Scientist: The target is the MmcQ protein from Bacillota.

Target sequence: MERKELLAYIEQKYQVQAEYLWQKFPTYAVFRQQANRKWFALVMTVPAAKLGLSGQGSEELLNVKLDPELVGLLKQMPGFLPAYHMNKATWISIRLKQIAAEQIKDLLAQSYDLTQK

Starting minibinder sequence: MLTENELRLRPFPPSEEAFRAFVRRLRARRAAGLTANAIDDERYGGNEERYFNLVIDSPYDDADELFAQ

Backbone model:
Amino acid sequence: MERKELLAYIEQKYQVQAEYLWQKFPTYAVFRQQANRKWFALVMTVPAAKLGLSGQGSEELLNVKLDPELVGLLKQMPGFLPAYHMNKATWISIRLKQIAAEQIKDLLAQSYDLTQK
Amino acid sequence: MLTENELRLRPFPPSEEAFRAFVRRLRARRAAGLTANAIDDERYGGNEERYFNLVIDSPYDDADELFAQ
Repeated sequence: MERKELLAYIEQKYQVQAEYLWQKFPTYAVFRQQANRKWFALVMTVPAAKLGLSGQGSEELLNVKLDPELVGLLKQMPGFLPAYHMNKATWISIRLKQIAAEQIKDLLAQSYDLTQK
Repeated sequence: MLTENELRLRPFPPSEEAFRAFVRRLRARRAAGLTANAIDDERYGGNEERYFNLVIDSPYDDADELFAQ
């Protein structure tokens, strides 16, 4: 799934707008619940080297909040990383180009449902 | 019986047996109060922006190392 496609999907599906909180990191897009302002998604472009990955270039990441048992399972699967810059027990990083769009959308829905409380 | 949220988890474990075991563990953790929200509330007050800001302004990859200093 492409970053631009993902951003549009989140905004349309959940009726929210991306928030860019840091001028130093212009690709870091935060998505919040409207009612309680909790984050349910964060989209980032991160150099592969900062993720411990080989090669040049950058990764397009989506961070979502999930049940800790699911986080533990997903960390062991290709296309998932320990959460970049968030609590690694409760968040996971998804490599957007490695994971099928339908799976990304399902995990987004779980993060959105979880953060509504 | 499985909740709608539990059914959404079915594709991730490698088998139906693994899925059922996974749901049992998930239910046990929830009964013990070890939910994602509870963990974040205890650790950082659930303040994602504060957590993130501490990490990006430090040489560490997560805020737990900062609090351990």

All structures and binding outcomes here are computed predictions, not measurements.

What does Leu34Trp do? This binder loop leucine only grazes the target's Pro68.

Colleague: The mutant is a poorer predicted binder than the starting design. It has no reliable placement on the target, so contacts cannot explain why.

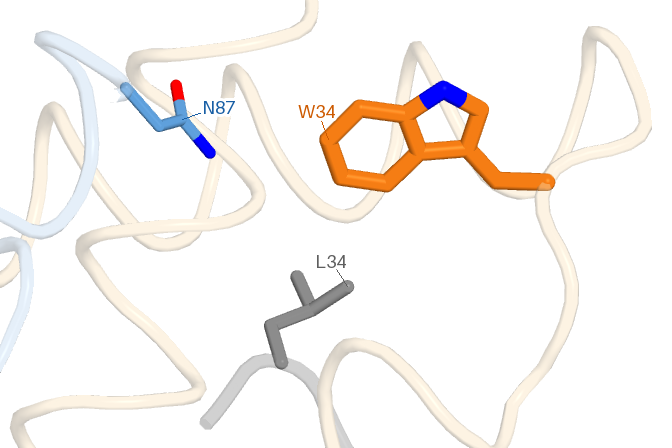
Leu34Trp is overlaid on the earlier pose near target Asn87, with the old side chain gray, the new one orange and target residues blue. Throughout, dashed lines are the polar contacts of just the one model drawn; a bond that most other predictions lack is treated as absent in the text.

Scientist: What about Ala36Asn with Gly46Tyr? Ala36, in helix 3, nestles against the target's Lys65, Pro68, Thr90 and Leu114, while the loop backbone at Gly46 hydrogen-bonds to target Lys38.

Colleague: The pair is predicted to weaken binding, and its pose is uncertain. Either larger side chain might crowd a close approach to the target.

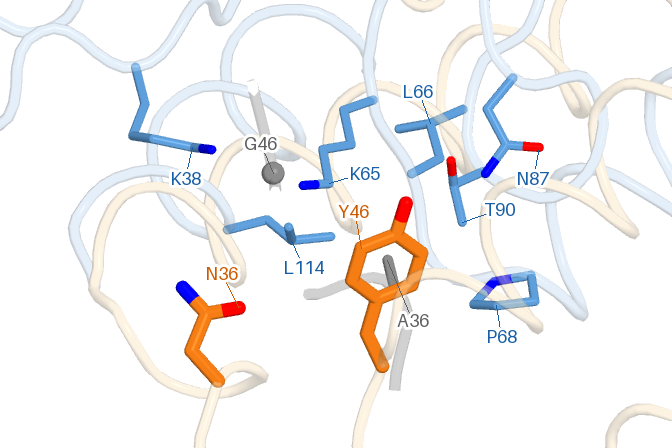
Ala36Asn and Gly46Tyr are overlaid on the earlier pose near target Lys38, Lys65, Pro68 and Thr90.

Scientist: And Val55Ala, where helix 4 rests on the target's His85?

Colleague: It comes out behind in the prediction, with no dependable pose. Alanine may cover less of the histidine ring in this design.

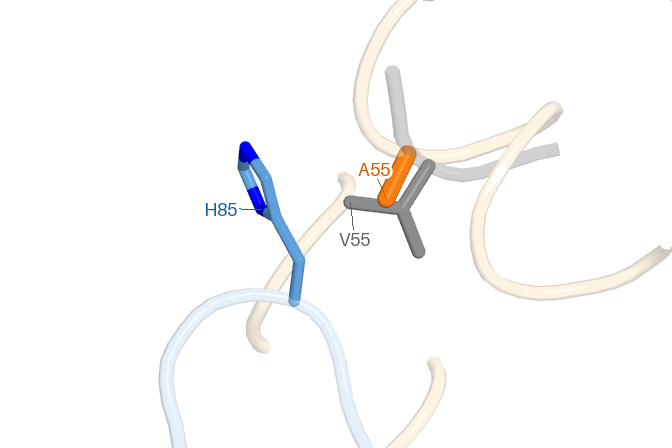
Val55Ala is shown beside target His85.

Scientist: Its neighbor Ile56 touches the target's Trp22, Phe25 and His85. How does Ile56Leu fare?

Colleague: It is predicted to be harmful here. Leucine is the same size but branches differently, and without a trustworthy pose the cause stays open.

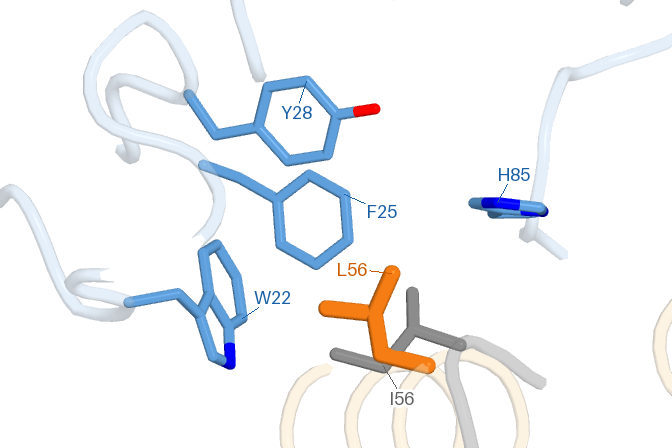
Ile56Leu is shown with target Trp22, Phe25, Tyr28 and His85.

Scientist: What of Asn5Tyr, in helix 1, where asparagine just brushes the target's Asp113?

Colleague: That is a poorer predicted binder. Its placement is unresolved, and so faint an original contact offers no explanation.

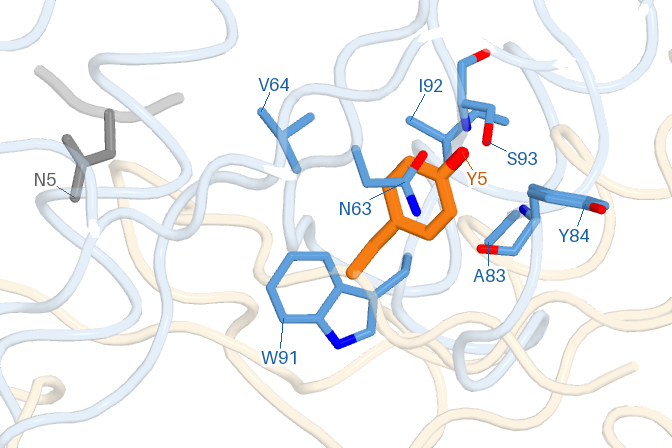
Asn5Tyr is overlaid on the earlier pose, with target Tyr84, Trp91 and Ile92.

Scientist: Take Asn37Asp with Glu48Gln. Asn37, in helix 3, hydrogen-bonds to the target's Lys65 and Leu114 backbone. Glu48, in helix 4, forms a salt bridge with target Lys38 and lies against Trp39 and Met86.

Colleague: Together they are predicted to destabilize the complex, and no clear pose emerges. Aspartate lacks asparagine's side-chain hydrogen-bond donor and glutamine lacks glutamate's charge, so either could matter.

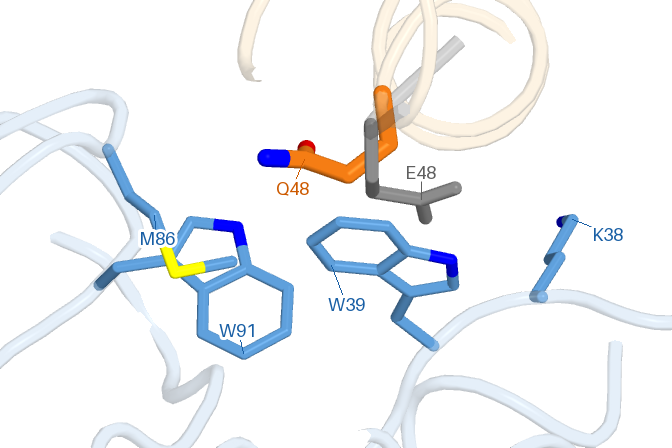
Glu48Gln is shown with target Lys38, Trp39, Met86 and Trp91.

Scientist: And Phe22Leu, in helix 2, whose ring lies against the target's Glu69 and Leu70?

Colleague: It comes out behind in the prediction. The docking is uncertain, but leucine may fill that space less fully than the ring.

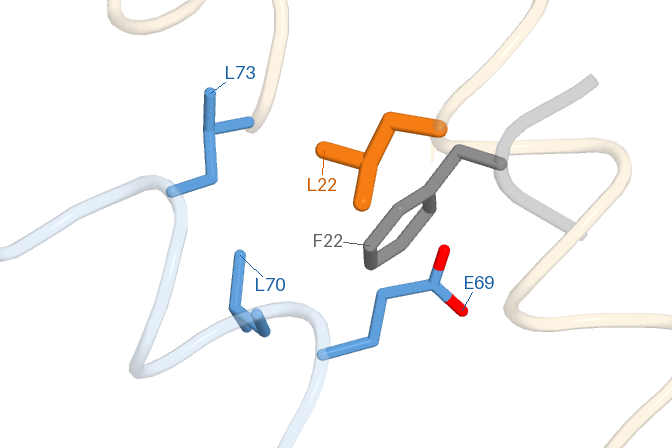
Phe22Leu is shown with target Glu69, Leu70 and Leu73.

Scientist: Suppose Asn37Asp comes with Asp61Gly. Asn37 bonds to target Lys65 and Leu114, and the loop's Asp61 pairs with target Lys88.

Colleague: This mutant is predicted to weaken binding, and lacks a convincing pose. Glycine removes a charge and may loosen the loop, but its effect cannot be separated from that of Asn37Asp.

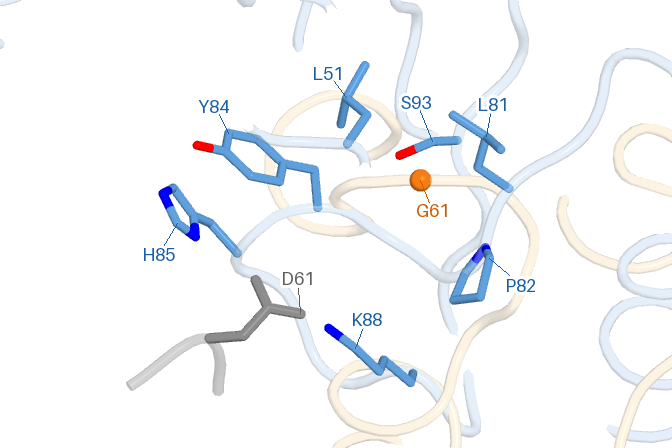
Asp61Gly is overlaid on the earlier pose near target Tyr84, His85 and Lys88.

Scientist: What does Arg29His do, where helix 2 meets the target's Glu69?

Colleague: It is predicted to be harmful. No firm pose results, though a shorter, mostly neutral histidine plausibly suits this acidic patch less well.

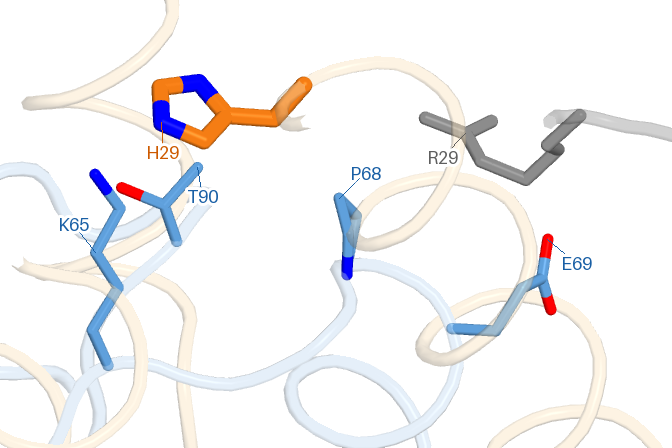
Arg29His is overlaid on the earlier pose near target Pro68 and Glu69.

Scientist: And Leu34Arg with Tyr51Arg? Leu34 skims target Pro68, and Tyr51, in helix 4, covers target His85, Met86 and Asn87.

Colleague: The mutant is a poorer predicted binder, with no settled placement. Losing the aromatic surface could contribute, though neither change is isolated. The starting design remains the current lead.

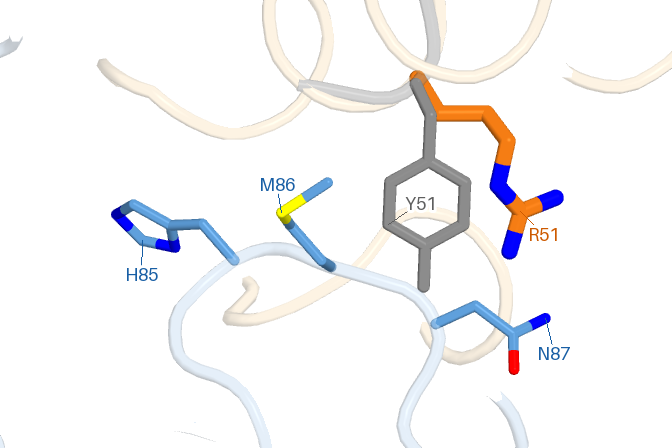
Tyr51Arg is shown with target His85, Met86 and Asn87.

Scientist: What about Pro13Phe, at a loop position touching the target's Leu73?

Colleague: It is a far better predicted binder and becomes the current lead. Phe13 still touches Leu73, and the binder's Arg29 gains a salt bridge with target Asp67. The ring may bury the leucine more fully, or removing proline may let the loop settle differently.

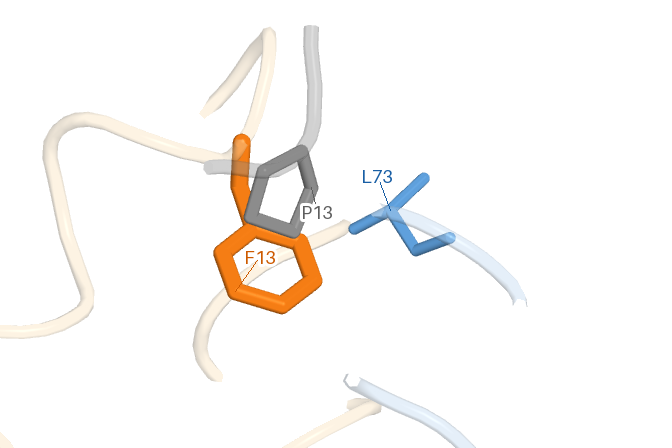
Pro13Phe is shown beside target Leu73.

Scientist: How about Arg25Glu with Ala63Gln? Arg25, in helix 2, pairs with target Glu69, while the loop's Ala63 hardly reaches target His85 and Met86.

Colleague: They are predicted to destabilize the complex greatly relative to the current lead. Gln63 now rests against both target residues, but Glu25 puts a negative charge beside Glu69. The salt bridges from binder Arg29 to target Asp67 and binder Glu48 to target Lys38 also vanish. Repulsion is a plausible cause, although Gln63 may contribute.

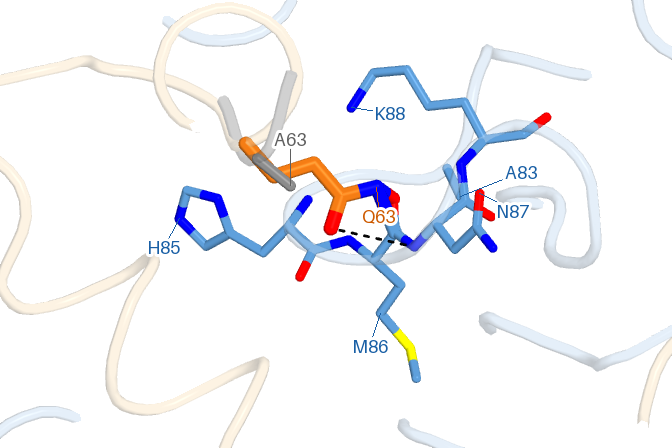
Ala63Gln is shown with target His85, Met86 and Asn87.

Scientist: And Glu48Pro, at the glutamate that pairs with the target's Lys38 and leans on its Trp39?

Colleague: It comes out far behind in the prediction. Pro48 makes no lasting target contact, and binder Gly46 loses its backbone hydrogen bond to Lys38. Besides removing the charge, proline may distort helix 4 and the preceding loop.

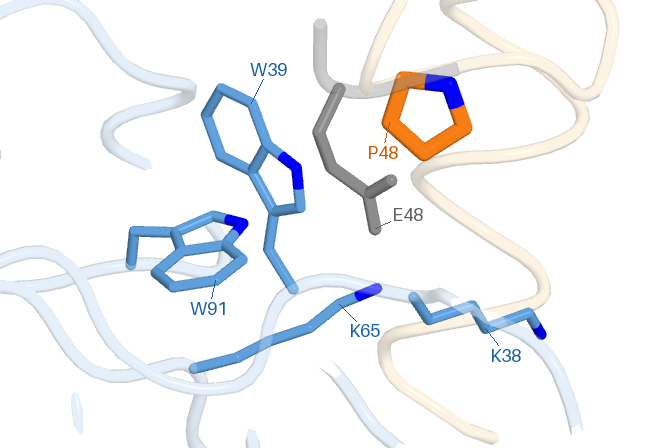
Glu48Pro is shown with target Lys38, Trp39, Lys65 and Trp91.

Scientist: Consider Arg30Gly with Tyr44Lys. Arg30, in helix 2, forms a salt bridge with target Asp113, and the loop's Tyr44 touches target Asn87.

Colleague: The pair is predicted to be very harmful, leaving no credible pose. The missing salt bridge, a more flexible helix or the lost ring could each be responsible.

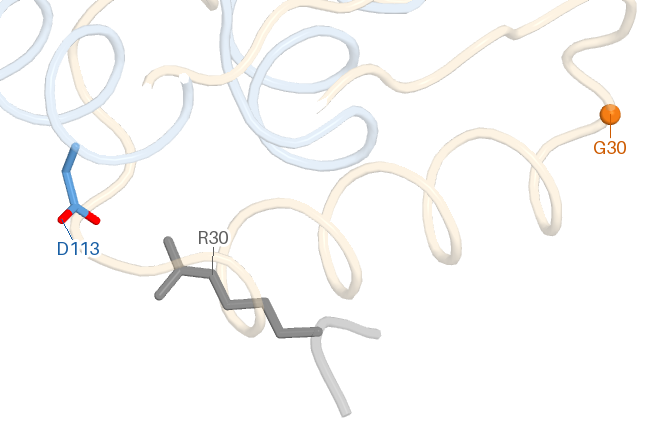
Arg30Gly is overlaid on the earlier pose near target Asp113.

Scientist: What of Leu26Arg with Val55Ala? Leu26, in helix 2, sits against target Asp67, and Val55 against target His85.

Colleague: They are predicted to strengthen binding, and both join Phe13 in the current lead. Arg26 stays against Asp67 and hydrogen-bonds to target Gln110, while Ala55 still touches His85. Binder Asn5 also gains a hydrogen bond to Gln110, and binder Phe22 reaches Asp67. Since Val55Ala alone falls behind in the starting design, arginine's fit to this polar, acidic patch is the likelier explanation, but it is never tested alone.

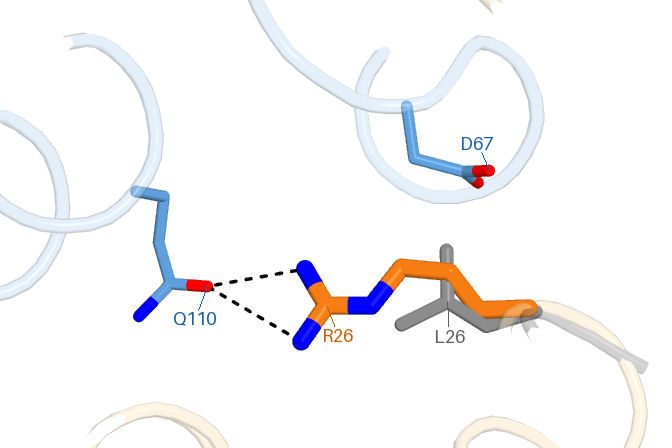
Leu26Arg is shown with target Asp67 and Gln110.

Scientist: And Ala36Leu, amid the target's Lys65, Pro68, Thr90 and Leu114?

Colleague: It is a poorer predicted binder than the current lead. Leu36 trades target Pro68 for Leu66. Elsewhere, binder Phe12 and Phe13 reach target Met77 and Leu70 respectively, and binder Arg26 forms a salt bridge with target Asp67, while binder Arg8 leaves target Ala109. These mixed shifts give no clear cause, though extra bulk may nudge the binder out of position.

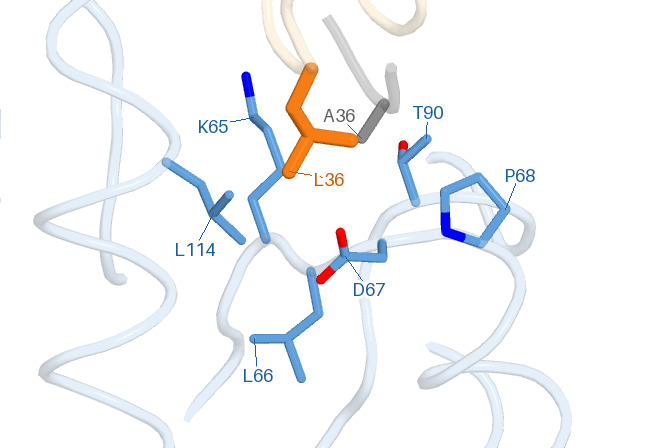
Ala36Leu is shown with target Lys65, Leu66, Pro68, Thr90 and Leu114.

Scientist: What does Ile56Leu do in the current lead, where isoleucine touches target Phe25 and His85?

Colleague: It is predicted to be harmless but no improvement, so it is not kept. Leucine retains both contacts, although binder Phe52 loses touch with target Met86. Given its cost in the starting design, this change seems to depend on the rest of the binder.

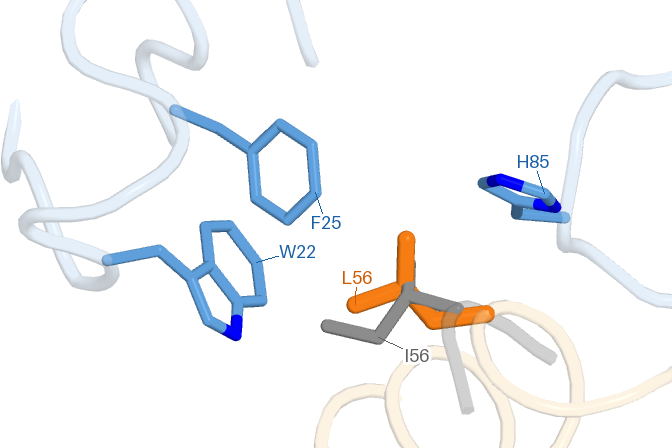
Ile56Leu is shown with target Trp22, Phe25 and His85.

Scientist: How does Asn37Arg fare, at the asparagine that hydrogen-bonds to the target's Lys65 and Leu114 backbone?

Colleague: It is predicted to weaken binding sharply. Arg37 instead bonds to the target's Thr115 backbone and lies along its Lys117. Binder Arg8, Ala36 and Ile56 lose contact with target Ala109, Pro68 and Phe25 respectively. Arginine is probably too long to reproduce asparagine's bonds.

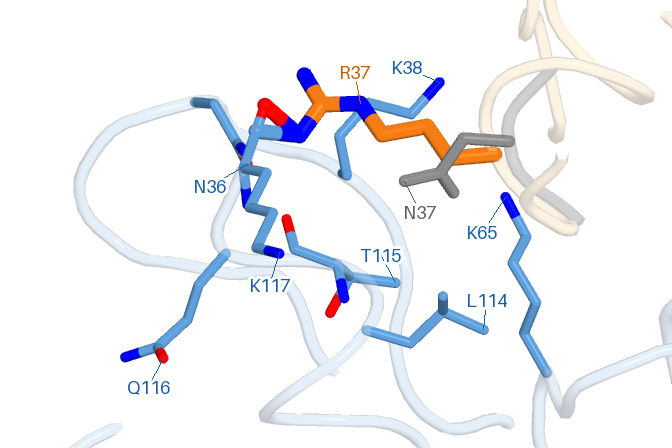
Asn37Arg is shown with target Lys65, Leu114, Thr115 and Lys117.

Scientist: And Arg8Trp with Arg25Thr? Arg8, in helix 1, pairs with the target's Asp106 and touches its Ala109, close to its like-charged Lys13. Arg25 pairs with target Glu69.

Colleague: The mutant comes out far behind in the prediction. Trp8 lies against target Asp106, Leu107 and Gln110, while Thr25 has no stable partner. Binder Arg26 and Arg30 replace Arg29 in pairing with target Asp67, and binder Asp40 loses its hydrogen bond to target Trp91. Removing both arginines' salt bridges probably outweighs the new contacts.

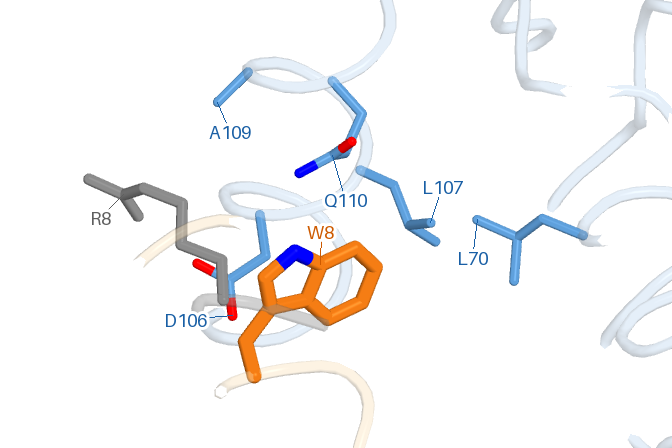
Arg8Trp is shown with target Asp106, Leu107, Ala109 and Gln110.

Scientist: Which design is best overall?

Colleague: The one carrying Pro13Phe, Leu26Arg and Val55Ala. It is a far better predicted binder than the start, with a confidently modelled interface.

Final sequence: MLTENELRLRPFFPSEEAFRAFVRRRRARRAAGLTANAIDDERYGGNEERYFNLAIDSPYDDADELFAQ

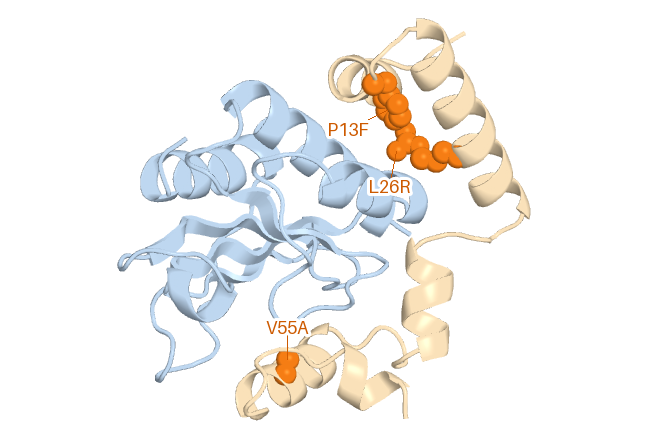
The final complex has the target in pale blue and the binder in pale orange, with Pro13Phe, Leu26Arg and Val55Ala as orange spheres.

Scientist: What does this target want from a binder?

Colleague: The predictions favor hydrophobic cover for the target's Leu70, Leu73, Leu74 and Leu107, supplied by binder Leu9, Phe12, Phe13 and Phe22. Alongside, they favor arginines at binder positions 25, 26, 29 and 30, facing the target's acidic Asp67, Glu69 and Asp113.

Around target Lys65, the preferred binder keeps a small Ala36, a hydrogen-bonding Asn37 and an acidic Asp40, while its Glu48 pairs with target Lys38. Binder Tyr51, Phe52 and Ile56 provide aromatic and hydrophobic cover around target His85. The roles of Leu9, Phe12, Asp40 and Phe52 rest on modelled contacts alone, since no mutant changes them.

The predictions argue against bulk at binder position 36, charged replacements at 37, proline at 48, an acid facing target Glu69, and stripping arginines from helix 2.